# Substitutions in a nanobody against a Geobacter STAS/SEC14 protein

The target was the STAS/SEC14 domain-containing protein from Geobacter sp. FeAm09.

Target sequence: MTILPHVHDTRSLTVFTAKGELTFDGQMAALRDFYNGTPTADVIWDLRMTSGNRISVVELRKIVVFIKQYADRRPPGRTALVSADNLDFGWGRVVEMYAEIENLPWHIRTFSSMSEATRWING

Starting nanobody, numbered sequentially along the chain: QVQLQESGGGLVQAGGSLRLSCKASGISEPFDLSTWYRQAPGKERELVALIDIEGVSGTVDSVKGRFTISRDNVQNTVYLEMNNLKPEDTAVYYCNARSDSRRRDYWGQGTQVTVSS

Modelled complex:
């Protein structure tokens, strides 16, 4: 699993590009680096090149608990999850609801294209 | 082997109540995540409610305060209690259950809920 961050200085935006299978360890490593550094207000997770999701429900809940601990370290903003066009029943919708349940200060939404995600981030 | 069977749908007048059930068979361990989705004609399937194995639960804003999700691990059944139903709630309701140990989701066949005005 490979997750490569790209920070857009003029937008306060980080784009994570993920390849291969999503794993808990890979996701946590990217999140630790992001939140221990200087987090941007806006984030895009580009998941279009992933081949699968190995993150369990228990692990997803651990991820949400982890990012909640950093709620005051990141400026208010938006997180977009971009997946393949036909992936509406996947973890994206579940992640959105968990974020709402845990009252995270960032708005999280799932999109099927980078153009839709970028438009939402800029709007 | 694993099957989810929805029941409890039907025709009800606006303001009424229904309780949907999703009973699992062919599996002895509890599911890690259970969800209810709905799909109205001409619309995308939308998530309505979730409950996980730790008891964390929630509903989307459009049904908040009216719908409640719960589970009975002894009977391996997940419920959706729907109160103060509106014509906008008319849809086919589907249950979904995720097993981490089996690394897959299971879907029910759906049950129709029709709310007349």
């Amino acid at each position: 699993m490979t997750i490569l961050p790209h920070v857009h200085d003029t937008r306060s935006l980080t784009v994570f590009t993920a390849k291969g299978e999503l794993t808990f360890d890979g996701q946590m490593a990217a999140l630790r680096d992001f939140y221990n550094g200087t987090p941007t207000a806006d984030v895009i997770w580009d998941l279009r090149m992933t081949s699968g999701n190995r993150i369990s429900v228990v692990e997803l809940r651990k991820i949400v608990v982890f990012i909640k601990q950093y709620a005051d370290r990141r400026p208010p903003g938006r997180t977009a999850l971009v997946s393949a066009d036909n992936l509406d029943f996947g973890w994206g919708r579940v992640v959105e609801m968990y974020a709402e349940i845990e009252n995270l200060p960032w708005h999280i939404r799932t999109f099927s294209s980078m153009s839709e995600a970028t438009r939402w981030i800029n709007g | 082997q694993v099957q989810l069977q929805e029941s409890g749908g039907g025709l009800v007048q606006a303001g009424g109540s229904l309780r949907l059930s999703c009973k699992a068979s062919g599996i002895s361990e509890p599911f890690d995540l259970s969800t209810w989705y709905r799909q109205a004609p001409g619309k995308e399937r939308e998530l309505v409610a979730l409950i996980d194995i730790e008891g964390v639960s929630g509903t989307v804003d459009s049904v908040k305060g009216r719908f409640t999700i719960s589970r009975d691990n002894v009977q391996n059944t997940v419920y959706l209690e729907m109160n103060n139903l509106k014509p906008e709630d008319t849809a086919v309701y589907y249950c979904n259950a995720r097993s981490d140990s089996r690394r897959r989701d299971y879907w029910g066949q759906g049950t129709q809920v029709t709310v007349s005005s």

Nothing was measured in the lab; all structures and effects on binding are model predictions.

## Step 1: R98E

With the starting nanobody as the template, R98E sharply lowered predicted affinity. Binder R98, in CDR3, had only grazed target V57, yet with glutamate the complex could not be placed reliably. The charge reversal may have been responsible, since that faint contact explained little.

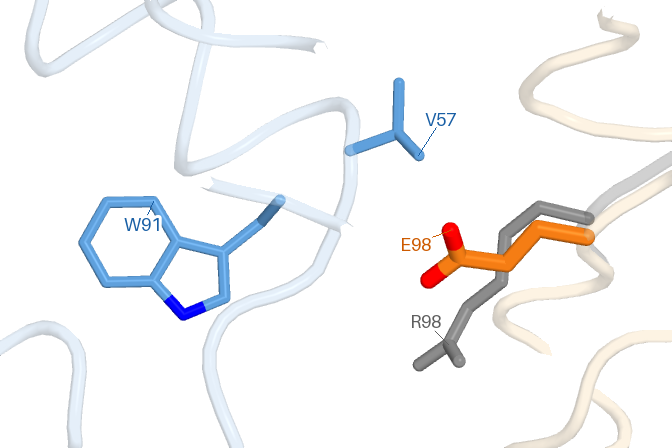
R98E near target V57 and W91, with the old side chain gray, the new one orange and target residues blue. Throughout, dashed lines are the polar contacts of just the one model drawn; the discussion ignores those that don't recur across predictions.

## Step 2: D52V

D52V registered a drop in computed affinity. In CDR2, binder D52 had formed a salt bridge with target R61 and a hydrogen bond to target Y98. Valine could make neither and settled against target V57 and V94 as the pose shifted. Hydrophobic packing apparently did not repay the lost polar bonds.

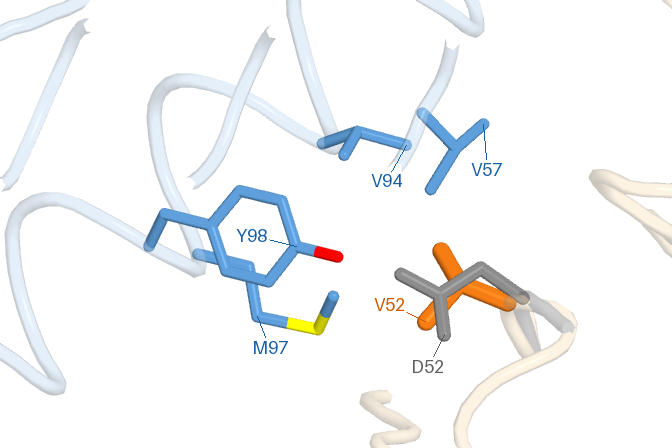
D52V with target V57, V94, M97 and Y98, the old binder overlaid on the new pose.

## Step 3: S99L

S99L made the binder superior to the template in predicted binding and was carried forward. Neither serine nor leucine at this CDR3 position touched the target consistently. Elsewhere, binder L50 gained contact with target Y98 and binder L33 left target W91, which did not clearly explain the gain.

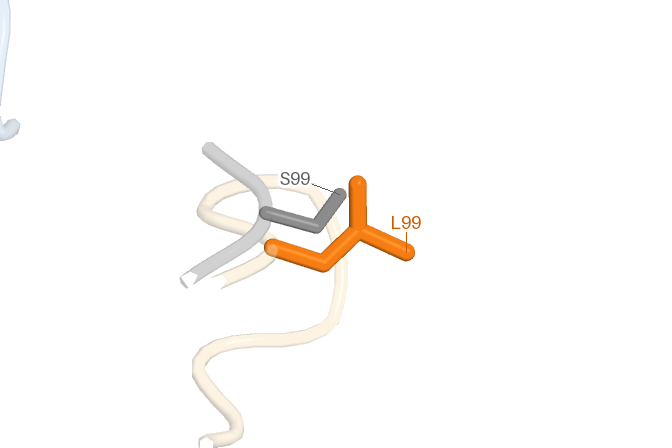
S99L, with no target residue near enough to draw.

## Step 4: G58F

Carrying G58F, the binder was predicted to bind far worse than the template. The CDR2 glycine had lightly brushed target M97 and I101, and phenylalanine left no dependable binding pose. Its rigid ring was probably too bulky to fit against this helix.

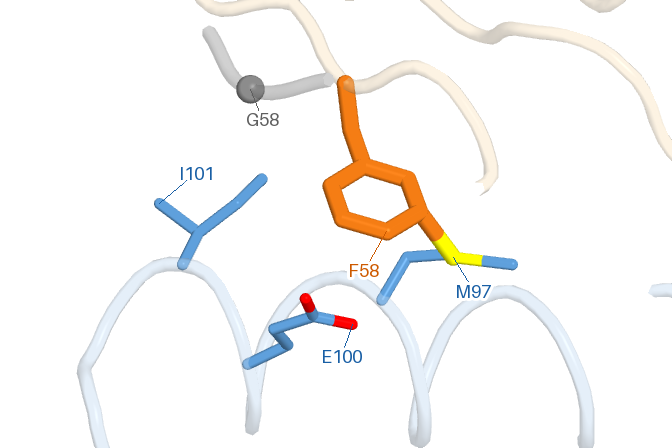
G58F beside target M97, E100 and I101.

## Step 5: E54D+D105N

Relative to the template, E54D+D105N raised modelled affinity, and both substitutions were kept. The shorter acid at CDR2 position 54 preserved the salt bridge to target R61 and added packing against it, while binder V56 lost touch with that arginine. CDR3 position 105 had no lasting target contact before or after. A closer fit or the removal of a negative charge could have helped, but neither substitution was tested alone.

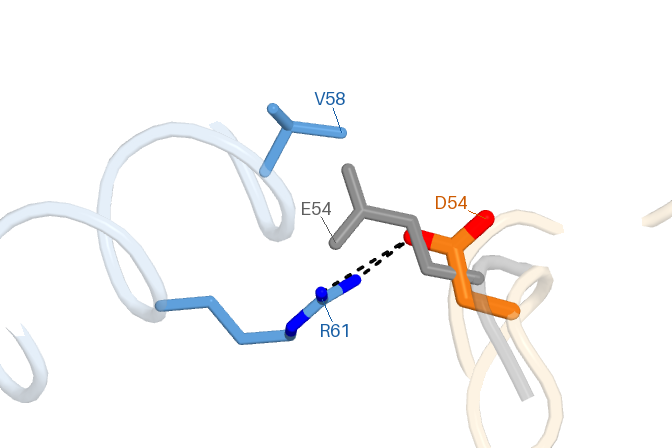
E54D beside target V58 and R61.

## Step 6: D52E

Predicted affinity fell steeply with D52E. Glutamate retained the aspartate's salt bridge to target R61 and hydrogen bond to target Y98, and also pressed against those residues. However, binder L50 lost its packing with target Y98, as did binder D54 with target R61. The extra methylene may have crowded its neighbours, suggesting that length mattered as well as charge.

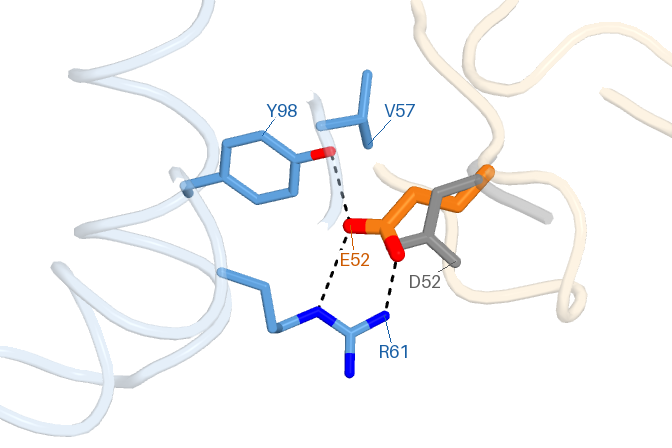
D52E with target V57, R61 and Y98.

## Step 7: R98S

In expected binding, R98S left the nanobody far inferior to the template. Serine rested against target V57, which arginine had only skimmed. Meanwhile, binder D32 moved from target V57 to V58, and binder L50 came off target V94. The small side chain seemed to rearrange the interface beyond its own position.

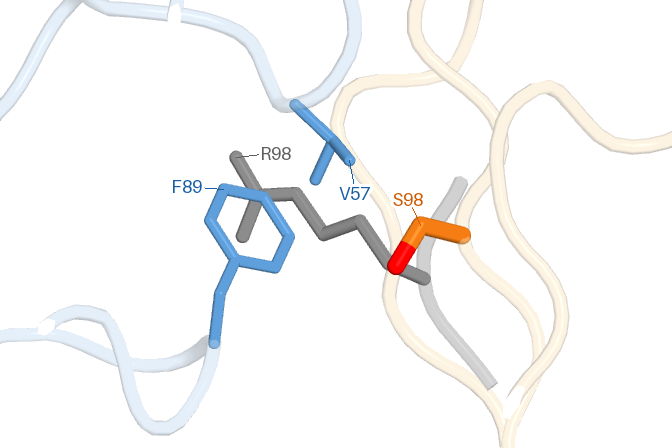
R98S near target V57 and F89.

## Step 8: G58N

With G58N, the binder was modelled to bind better than the template and replaced it. Where glycine had hardly reached the target, asparagine lay against target M97 and I101 and hydrogen-bonded to the M97 backbone and to E100. A compact, neutral amide can donate hydrogen bonds to carbonyls and carboxylates, which likely suited this spot. Binder L50 gave up its contact with target Y98.

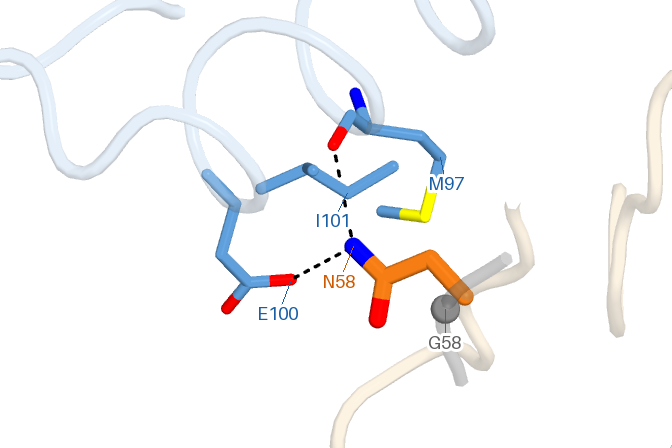
G58N against target M97, E100 and I101.

## Step 9: N58E

Against the new template, N58E greatly lowered computed affinity. Glutamate still touched target M97 and I101, but it lost the asparagine's hydrogen bonds and put a negative charge beside target E100. Repulsion probably compounded the loss.

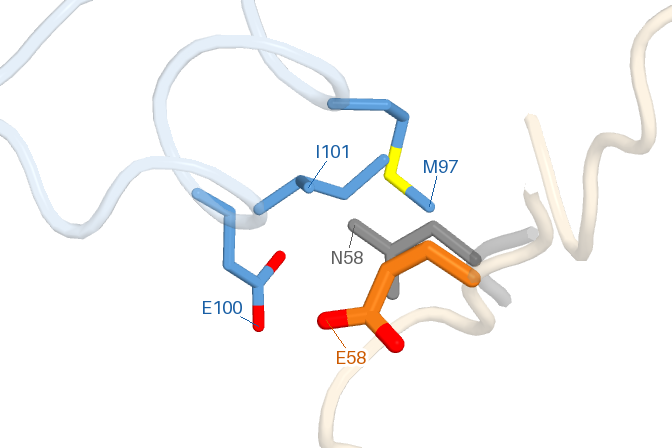
N58E beside target M97, E100 and I101.

## Step 10: D54W+R103W

The affinity prediction for D54W+R103W pointed down. Binder W54 leaned on target V58 and R61 but could not keep the aspartate's salt bridge. In CDR3, W103 spread over target R54, I55 and S56, replacing an arginine that had touched R54 despite their like charges. The missing salt bridge was a plausible cause, although the pair could not be disentangled.

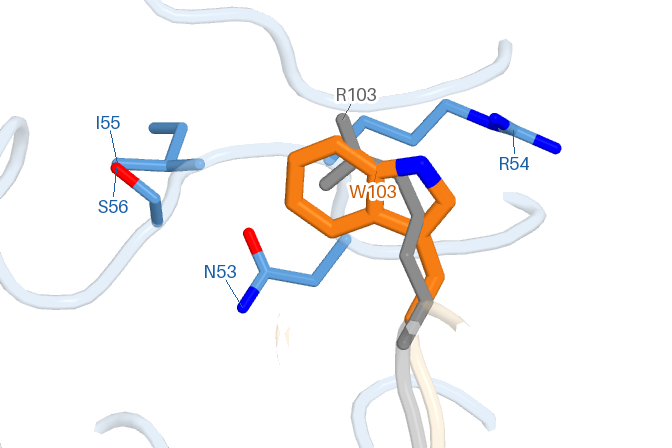
R103W alongside target N53, R54, I55 and S56.

## Step 11: D100Q

D100Q put the binder on par with the template in predicted binding and was not kept. This CDR3 residue stayed against target S56 but lost its hydrogen bond to the backbone of target V57. New contacts elsewhere, including a hydrogen bond from binder N105 to target D88, may have compensated.

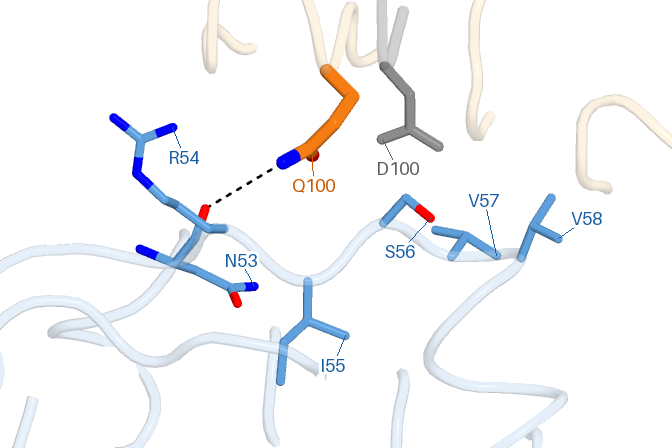
D100Q with target N53, R54, I55, S56, V57 and V58.

## Step 12: R103T

Carrying R103T, the binder was expected to bind worse than the template. Threonine removed the positive charge near target R54 but made no stable contact of its own, and binder D100 lost its hold on target S56 and the V57 backbone. A long side chain here may have helped seat CDR3, outweighing the repulsion.

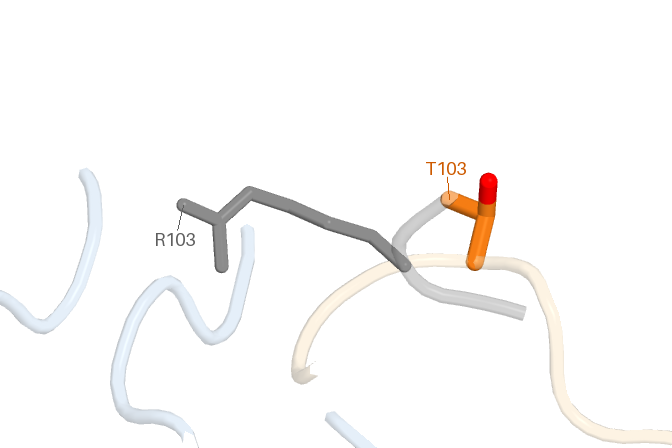
R103T, with the old binder overlaid on the new pose and no target residue close enough to show.

## Step 13: V56L+R98H

Compared with the template, V56L+R98H cut modelled affinity severely. At CDR2 position 56, leucine touched target I101 as valine had. Binder R98, which in this template formed a salt bridge with target D88, became a histidine lying against target F89, and framework Y37 and R45 lost their contacts with that ring. The earlier substitutions at position 98 made histidine the likelier cause, though V56L could have contributed.

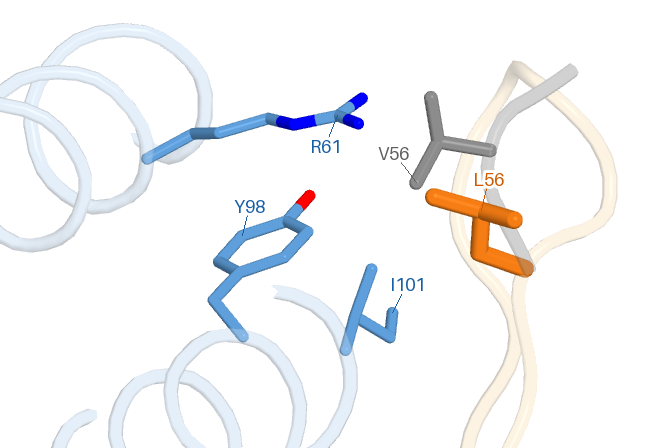
V56L near target R61, Y98 and I101.

## Step 14: N58P

N58P showed a large fall in predicted affinity. Proline maintained contact with target M97 and I101 but had no donor to replace the asparagine's hydrogen bonds, and binder V56 slipped off target I101. Its ring may also have strained the CDR2 backbone.

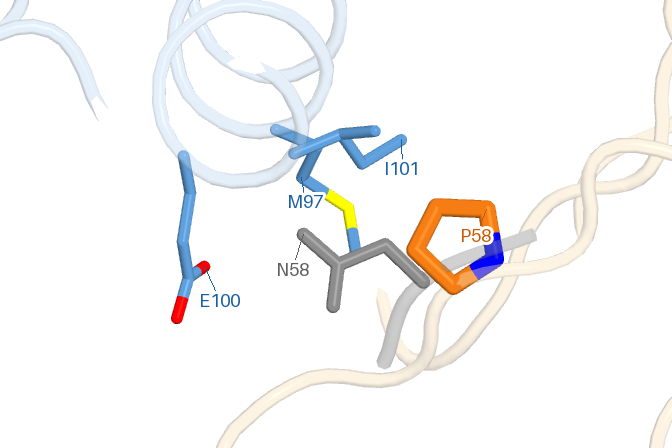
N58P against target M97, E100 and I101.

## Step 15: S57D

In computed binding, S57D made the nanobody inferior to the template. Serine and aspartate at this CDR2 position each scarcely reached target I101, so the contacts did not explain the decline.

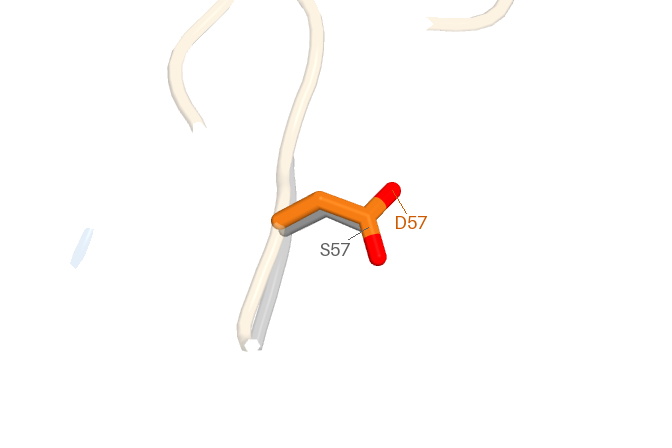
S57D, with no target residue within drawing range.

## Step 16: R103M

With R103M, the binder was predicted to bind much like the template, which stayed in place. Methionine kept the packing against target R54 without the like charge and also reached target S56. Set beside the threonine result, this suggested that reach mattered more than charge at binder position 103.

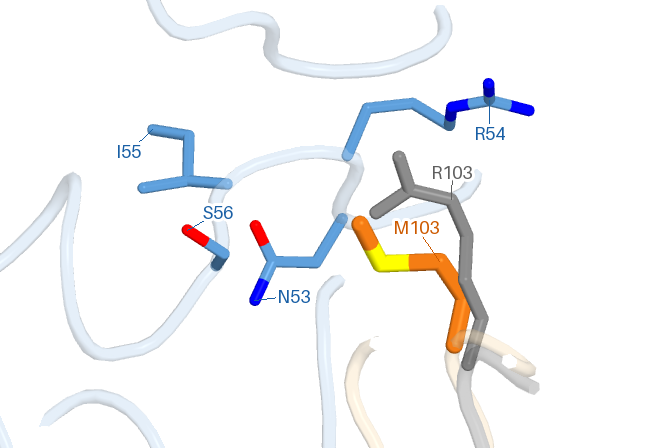
R103M alongside target N53, R54, I55 and S56.

## Step 17: R98L

R98L took expected affinity far below the template's. Leucine exchanged the salt bridge with target D88 for hydrophobic contact with target V57 and F89. Binder R45 came away from target F89, and binder N58 lost its hydrogen bond to the backbone of target M97. Nonpolar packing appeared a poor replacement for arginine's length and charge.

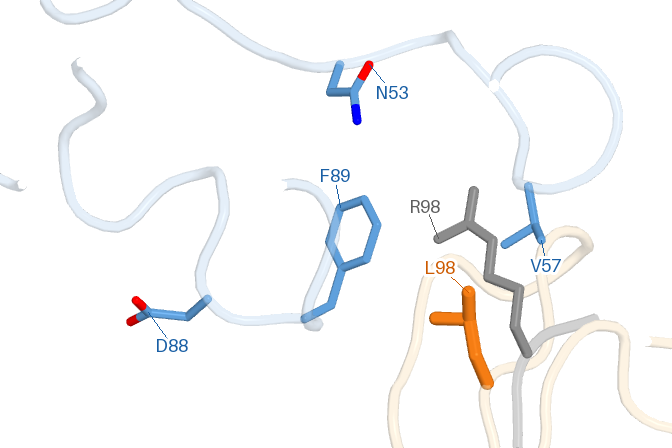
R98L among target N53, V57, D88 and F89.

## Step 18: N58Q+D100T

For N58Q+D100T, computed affinity was sharply down. Binder Q58 stayed against target M97 and I101 but lacked the asparagine's hydrogen bonds, perhaps because its amide reached too far. Binder T100 lost the aspartate's contacts with target S56 and the V57 backbone. Either substitution, or both, could have driven the decline.

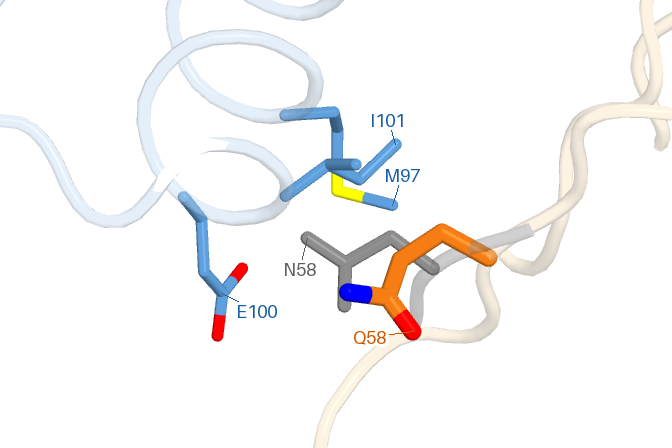
N58Q beside target M97, E100 and I101.

## The resulting design and what the target favored

The best design was the template from step 8, carrying E54D+G58N+S99L+D105N. It was predicted to bind far better than the starting nanobody, with a confidently modelled interface.

Final sequence: QVQLQESGGGLVQAGGSLRLSCKASGISEPFDLSTWYRQAPGKERELVALIDIDGVSNTVDSVKGRFTISRDNVQNTVYLEMNNLKPEDTAVYYCNARLDSRRRNYWGQGTQVTVSS

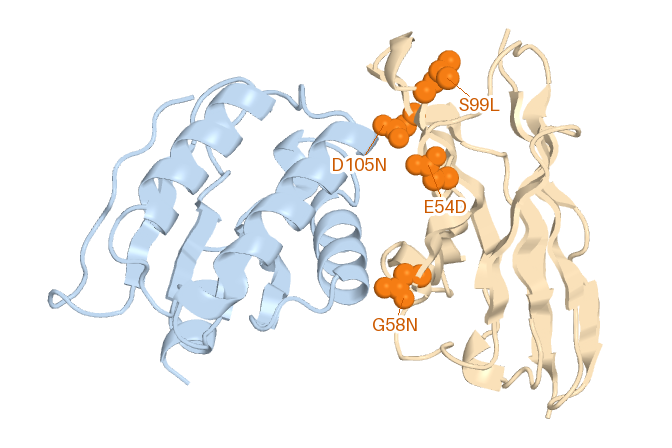
The whole final complex, with the target pale blue, the binder pale orange and side chains that differ from the start as orange spheres.

In CDR2, the predictions favored short polar side chains: aspartate at 52 for target R61 and Y98, and asparagine at 58 for the target's M97 backbone and E100. An acid at 54 facing target R61 also seemed useful, although that position was only changed in pairs. Around these, binder L33, L47, L50, V56 and V60 covered a hydrophobic surface formed by target V57, V94, M97 and I101, while framework Y37, R45 and W107 met target F89.

In CDR3, they favored arginine at 98, which paired with target D88 in the final design, and a long side chain such as arginine or methionine at 103 against target R54. Position 100 accepted aspartate or glutamine beside target S56. Binder L99 helped without a steady contact, and the contribution of N105 remained unresolved.

The predictions argued against replacing binder R98, lengthening D52 or making it hydrophobic, placing an acid at 57 or 58, putting phenylalanine or proline at 58, and shortening 103 to threonine. Where a substitution traded a salt bridge for extra packing, predicted binding fell.